Designing a minibinder for actin-related protein 2/3 complex subunit 5

A surface that mixes hydrocarbon with polar and charged groups poses a chemical problem: a binder has to cover the greasy parts without cutting the polar ones off from water or another partner. The site here is such a surface, a mostly helical face of actin-related protein 2/3 complex subunit 5 from Chytridiomycetes.

Target sequence: MAHRKTDVDFDDEDQYVDDGPADPSVSELDALLSSKTTDVRNLLSRGNVAAALQTALSNPPTGKSKDVDPLKERATQLVVETLATVRPTDIPAVVKELQPAHIDVLMKYLYRGMASPDLFNSALLLSWHEKAYEVGGLGSIVRVLSDGRSV

Starting binder, 67 residues: MDEKRRYIEEIYELLDILEMLIHLLKYLIRKAKNGENKEEYIKLIIRVIKIIIEIIKEIKKLIKKLQ

Structure prediction before any mutation:
Amino acid sequence: MAHRKTDVDFDDEDQYVDDGPADPSVSELDALLSSKTTDVRNLLSRGNVAAALQTALSNPPTGKSKDVDPLKERATQLVVETLATVRPTDIPAVVKELQPAHIDVLMKYLYRGMASPDLFNSALLLSWHEKAYEVGGLGSIVRVLSDGRSV
Amino acid sequence: MDEKRRYIEEIYELLDILEMLIHLLKYLIRKAKNGENKEEYIKLIIRVIKIIIEIIKEIKKLIKKLQ
Repeated sequence: MAHRKTDVDFDDEDQYVDDGPADPSVSELDALLSSKTTDVRNLLSRGNVAAALQTALSNPPTGKSKDVDPLKERATQLVVETLATVRPTDIPAVVKELQPAHIDVLMKYLYRGMASPDLFNSALLLSWHEKAYEVGGLGSIVRVLSDGRSV
Repeated sequence: MDEKRRYIEEIYELLDILEMLIHLLKYLIRKAKNGENKEEYIKLIIRVIKIIIEIIKEIKKLIKKLQ
């Protein structure tokens, strides 16, 4: 079935007039990621690793535009840096503090990081995957993939 | 009808994950061949293979639902 190729700008202008803020630009997403990065780093400096990880996993930059790809890379780096602050023996405790929605996002980031083994430590990512999978199981993997959002 | 379309979407997502894990697997095998920390890389390879097997099992279940 061919999808409509009708001018989307027309619809955007109508929403523009009625509803307030448009979808975030790359510049706005960049500012949000920079703010999140600062918040994560502050929480880590205070030793609150579970809150730092929850913050790093929140509001991920998503979208299929190539303009968003650098933001996705930076967000992945922030998540992996946060994971690296946790001793392996403490991983299960941190995973148990995460909300189910954060575990779903964590799984997406783990697979994305594993795809770049030159950049990110595979043993670290696999250790986190094992514990997150124990909590979320295959259902967590399927649920996250079915929503269509990709980090 | 809508259910089968959902299964197909899930299969494609799982295939994307397999592609990522195959890339990682090839990298780890290359590191194991190069000699240092061979036993540690072999342990990681085995863990990746186990994940791949679980994903393939889920893909098989979804394909059976398509008939």

All structures and effects on binding described here are computed rather than measured, and may be mistaken.

At the start, the binder's first helix runs from target V142 and L145 past Y111, M114 and A115 to the loop residue P117. Its second helix meets target A123, L126, H129, E130 and L138. Each variant makes substitutions in the working design, meaning the best binder so far.

The first variant, L24S/R47K, ranks far lower than the starting design. Binder L24 rests on target M114 and P117, whereas serine reaches only M114. Binder R47 lies against target L126, hydrogen-bonds to its backbone and forms a salt bridge with E130; lysine keeps the charge but only grazes both residues. Either loss could explain the drop.

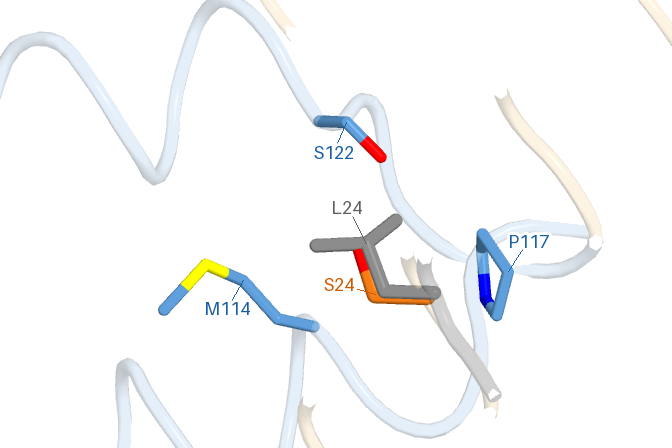
L24S near target M114, P117 and S122, with the old side chain gray, the new one orange and target residues blue. Each close-up shows one of several predicted models, with close polar atoms joined by dashes; the text counts only contacts that most of the models share.

L24I/V48A also scores far below the start. No reliable bound arrangement is predicted, so the new contacts are unknown. Isoleucine changes the shape that meets target M114 and P117, and alanine trims a side chain that touches target L126. Poorer packing at either place is plausible.

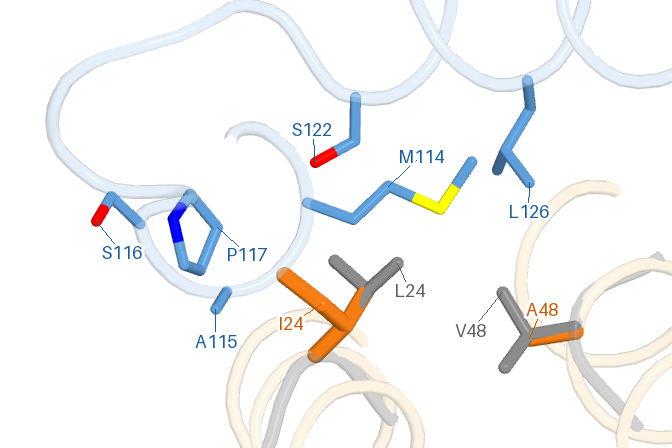
L24I/V48A laid onto the earlier design's pose, near target M114, P117 and L126.

M20F is predicted to be very harmful. Binder M20 lies against target Y111 and A115, and with phenylalanine there the binder has no convincing placement. Both side chains are hydrophobic, so the likely trouble is shape: a broad, rigid ring cannot bend as methionine does.

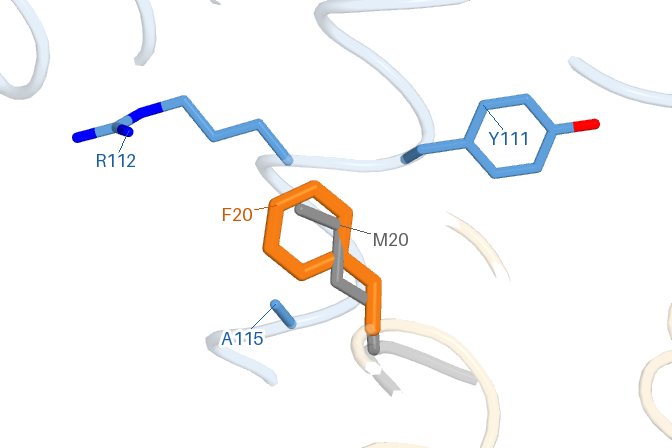
M20F beside target Y111, R112 and A115.

I55T ranks higher than the start and becomes the working design. Neither residue at 55 holds a steady contact with the target. Elsewhere, binder M20 gains target M114, binder Y27 hydrogen-bonds to target D118 and binder E58 reaches target V142, while binder H23 leaves P117. The effect seems indirect, perhaps a small adjustment of the helices.

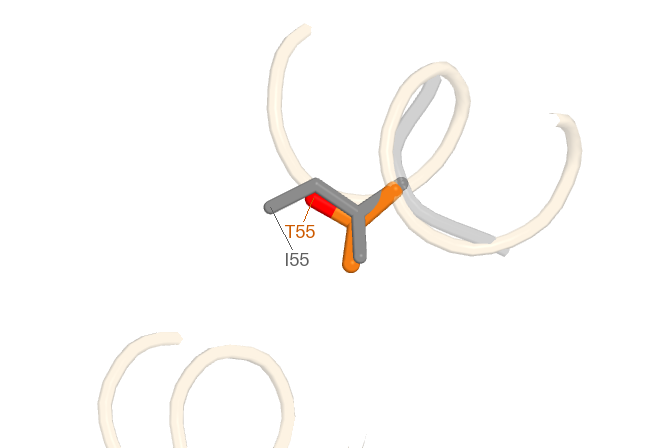
I55T, with no target residue close enough to be drawn.

K4T/M20I scores above the working design, and both substitutions are carried forward. Position 4 has no lasting target contact before or after. Isoleucine at 20 touches target Y111, M114 and A115 just as methionine does, and binder E58 loses target V142. A less flexible side chain may cost less to fix in place, but the contacts do not settle which substitution helps.

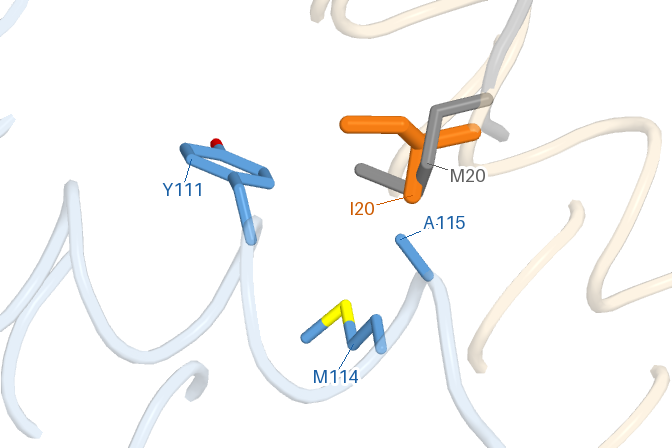
M20I against target Y111, M114 and A115.

With L14V/Y27E, the design ranks lower. Binder L14 has no steady contact at this stage, and valine only brushes target V142. Glutamate at 27 stays on target P117 but loses tyrosine's hydrogen bond to D118, and may be repelled by that aspartate. A new contact between binder E54 and target Y133 evidently does not compensate.

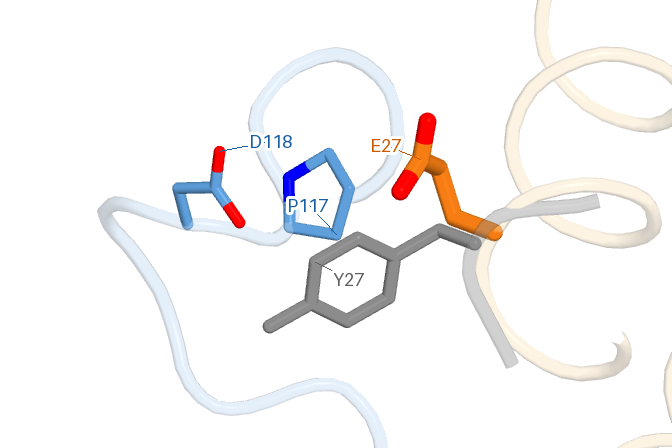
Y27E next to target P117 and D118.

R6K/E10A/L24M/E54L is predicted to be helpful, and all four substitutions enter the working design. Binder K6 and A10 only skim the target around L145. Methionine at 24 keeps target M114 and trades P117 for S122 and L126, while leucine at 54 settles against target Y133, which glutamate hardly reaches. Binder H23 returns to target P117, binder Y27 leans on D118, and binder R47 loses its backbone hydrogen bond to L126. Better hydrophobic coverage is a reasonable explanation, though no single substitution can be credited.

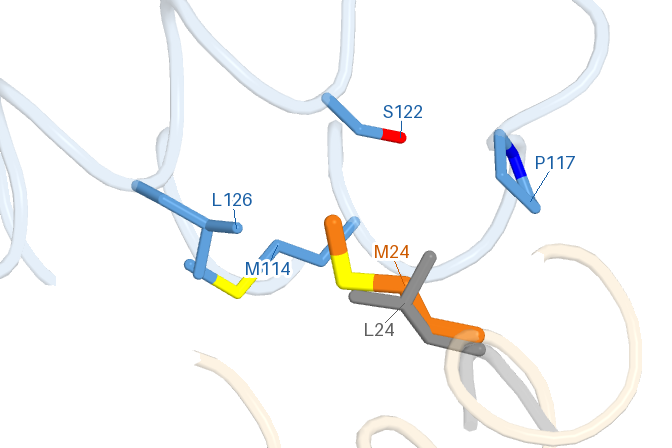
L24M among target M114, P117, S122 and L126.

I20L/L54V scores below this new working design. The partners are unchanged: target Y111, M114 and A115 for position 20, and Y133 for position 54. The contacts therefore do not explain the result, although altered branching or valine's shorter reach might loosen the fit.

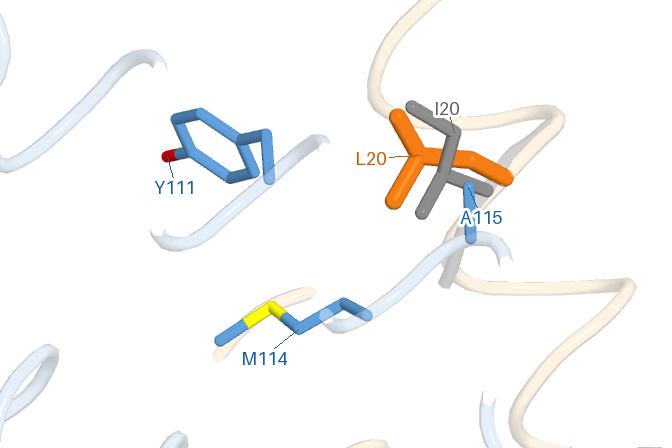
I20L against target Y111, M114 and A115.

H23D is predicted to be harmless, ranking about level with the working design, and is not adopted. Histidine touches target P117, while aspartate has no stable partner on the target. That contact appears to contribute little.

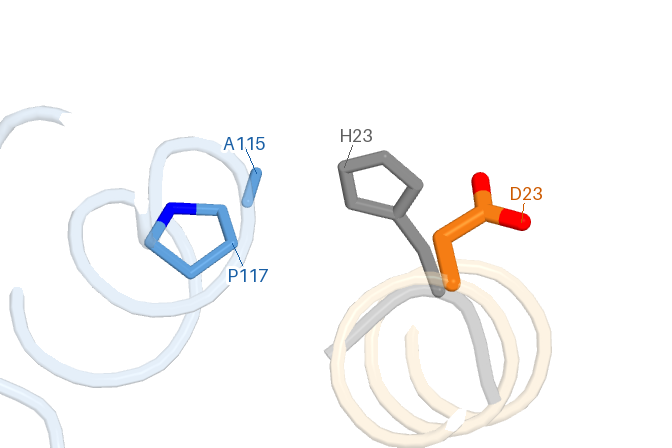
H23D near target A115 and P117.

E9K/L28I/R47K/E58S ranks far lower, with no dependable model of the complex. In the working design, binder E9 and L28 only graze the target, and E58 rests on target L138. Binder R47 does more, lying on target L126, hydrogen-bonding to S127 and pairing with E130. Lysine lacks arginine's flat, multiply hydrogen-bonding head, and R47K has now appeared in two large drops, making it a suspect but not a proven cause.

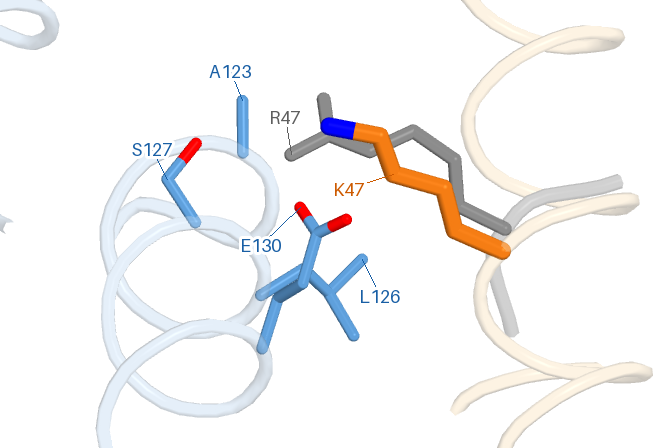
R47K beside target A123, L126, S127 and E130.

L44K/E58N scores far below the working design. Lysine keeps leucine's contacts with target A123 and L126 and adds a hydrogen bond to S122; asparagine keeps target L138 and adds one to Y133. Extra hydrogen bonds need not be a net gain. They may fail to repay the cost of drawing a charge out of water onto a nonpolar patch.

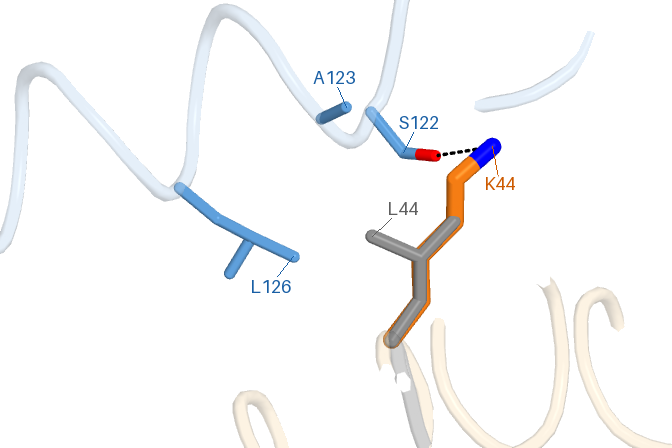
L44K against target S122, A123 and L126.

I20R is predicted to be harmful. Arginine still touches target Y111 and A115, but exchanges M114 for R112. Giving up a hydrophobic partner for a neighbour of like charge probably accounts for the decline.

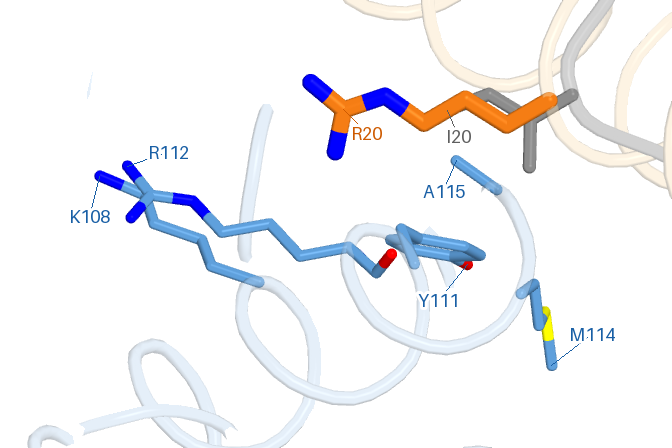
I20R among target Y111, R112, M114 and A115.

The variant L14D/L21R/R47F/K61I ranks far lower and cannot be placed on the target with confidence. Beforehand, binder L14 rests on target I141, L21 brushes target M114, and K61 has no steady contact. Phenylalanine at 47 cannot reproduce arginine's polar bonds to target S127 and E130, and two leucines become charged, so several causes are possible.

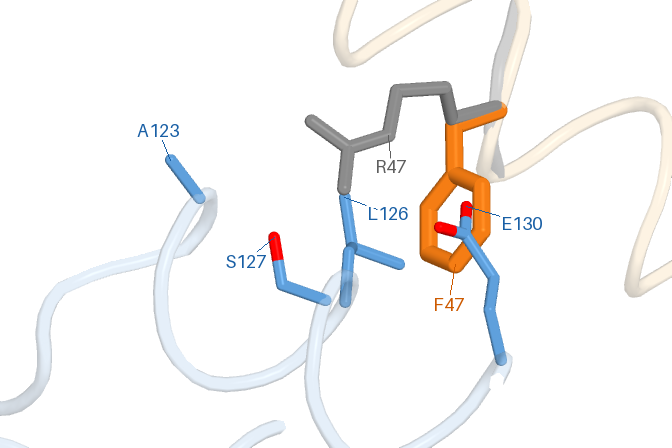
R47F laid onto the earlier design's pose, near target L126, S127 and E130.

M24Q/V48R/L54D/E58N is predicted to be very harmful, and no trustworthy complex emerges. Binder M24 and V48 normally share target L126, with M24 also covering M114, while binder L54 meets Y133 and E58 meets L138. Making three hydrophobic side chains polar or charged at once likely removes much of the reason for these surfaces to associate.

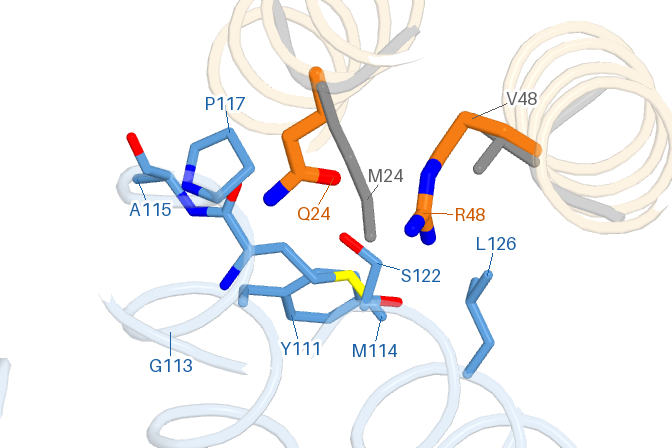
M24Q/V48R laid onto the earlier design's pose, near target M114, S122 and L126.

On its own, R47H scores far below the working design. Histidine touches target H129 and E130 and hydrogen-bonds to H129, but the salt bridge, the S127 bond and the L126 contact are gone. The whole binder shifts: its Y27 leaves target P117 and D118 for S122, its L14 leaves I141, and its L28 and I51 find L126 and Y133, respectively. Arginine's reach and charge seem to hold the binder in register, which a short, mostly neutral ring cannot do.

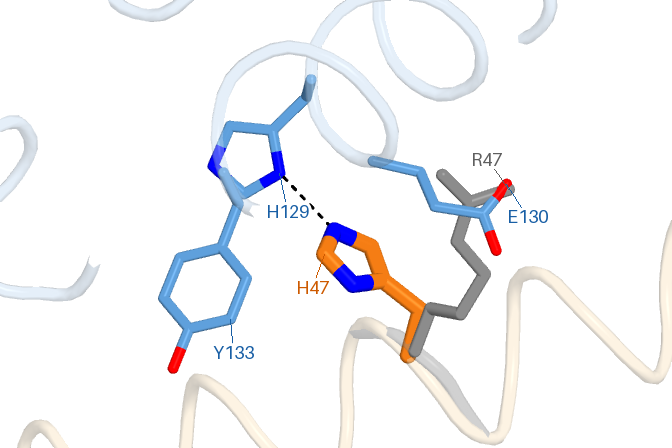
R47H near target H129, E130 and Y133, with the old binder laid onto the new pose.

L14D/H23N ranks about the same as the working design, which stays as it is. Both positions lose their target partners, I141 and P117, while binder K6 gains target L145 and binder E58 loses L138. Positions 14 and 23 thus look tolerant, and L14D alone is unlikely to explain the fall of L14D/L21R/R47F/K61I.

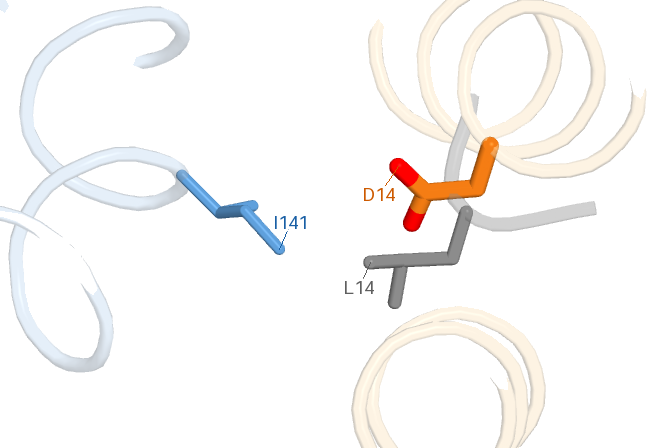
L14D beside target I141.

L44K by itself ranks far lower. Leucine covers target A123 and L126, and with lysine no reliable binding arrangement is found. This substitution is therefore enough for a large drop without E58N, supporting the inference that this nonpolar patch suits a charged partner poorly.

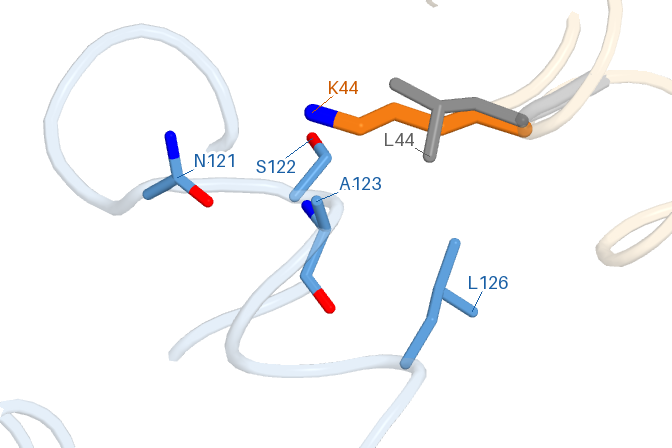
L44K laid onto the earlier design's pose, near target S122, A123 and L126.

Y27L is predicted to be very harmful. Leucine keeps target P117 but loses D118, and binder I20 comes away from target Y111. Since glutamate also retains P117 in a lower-ranking variant, merely touching the proline seems insufficient. Tyrosine's flat ring and polar tip probably suit both loop residues together.

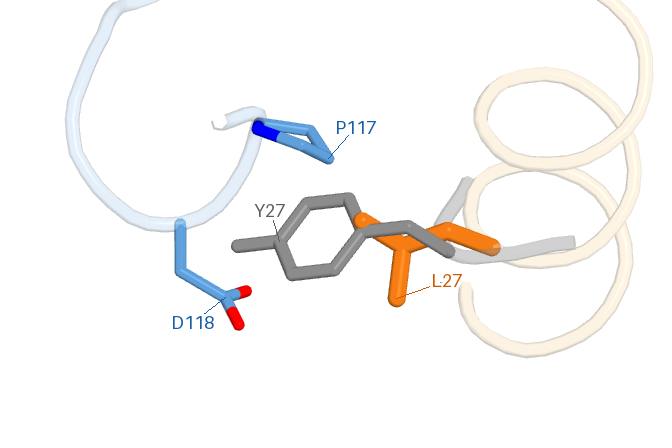
Y27L next to target P117 and D118.

The best design overall is K4T/R6K/E10A/M20I/L24M/E54L/I55T, which ranks far higher than the start and has a confidently predicted interface.

Final sequence: MDETRKYIEAIYELLDILEILIHMLKYLIRKAKNGENKEEYIKLIIRVIKIIILTIKEIKKLIKKLQ

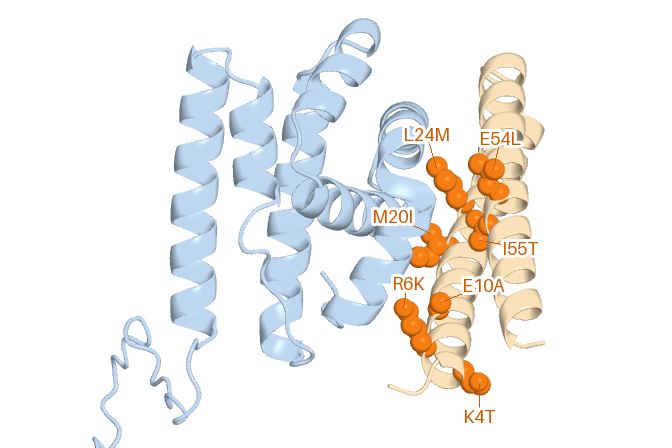
The final complex, with the target pale blue, the binder pale orange and side chains that differ from the start as orange spheres.

The predictions favor a hydrophobic binder face over target Y111, M114, A115, A123 and L126, with specific polar partners beside it. Single substitutions give the clearest evidence at four binder positions. Position 47 favors arginine, spanning target L126, S127 and E130. Position 44 favors a nonpolar residue such as leucine on A123 and L126. Position 27 favors tyrosine at the P117 and D118 loop, and position 20 a medium-sized, nonaromatic hydrophobic residue such as isoleucine.

Binder M24, V48 and L54 extend the nonpolar face toward target Y133, though their support comes only from combined substitutions. Binder I17 and I51 meet target Y111 and H129 but are untested. Positions 14 and 23 accept polar residues, and threonine at 55 is favored without a steady target contact. The predictions argue against replacing R47 or Y27, putting phenylalanine at 20, or placing a positive charge at 20 or 44, even where it offers a new hydrogen bond.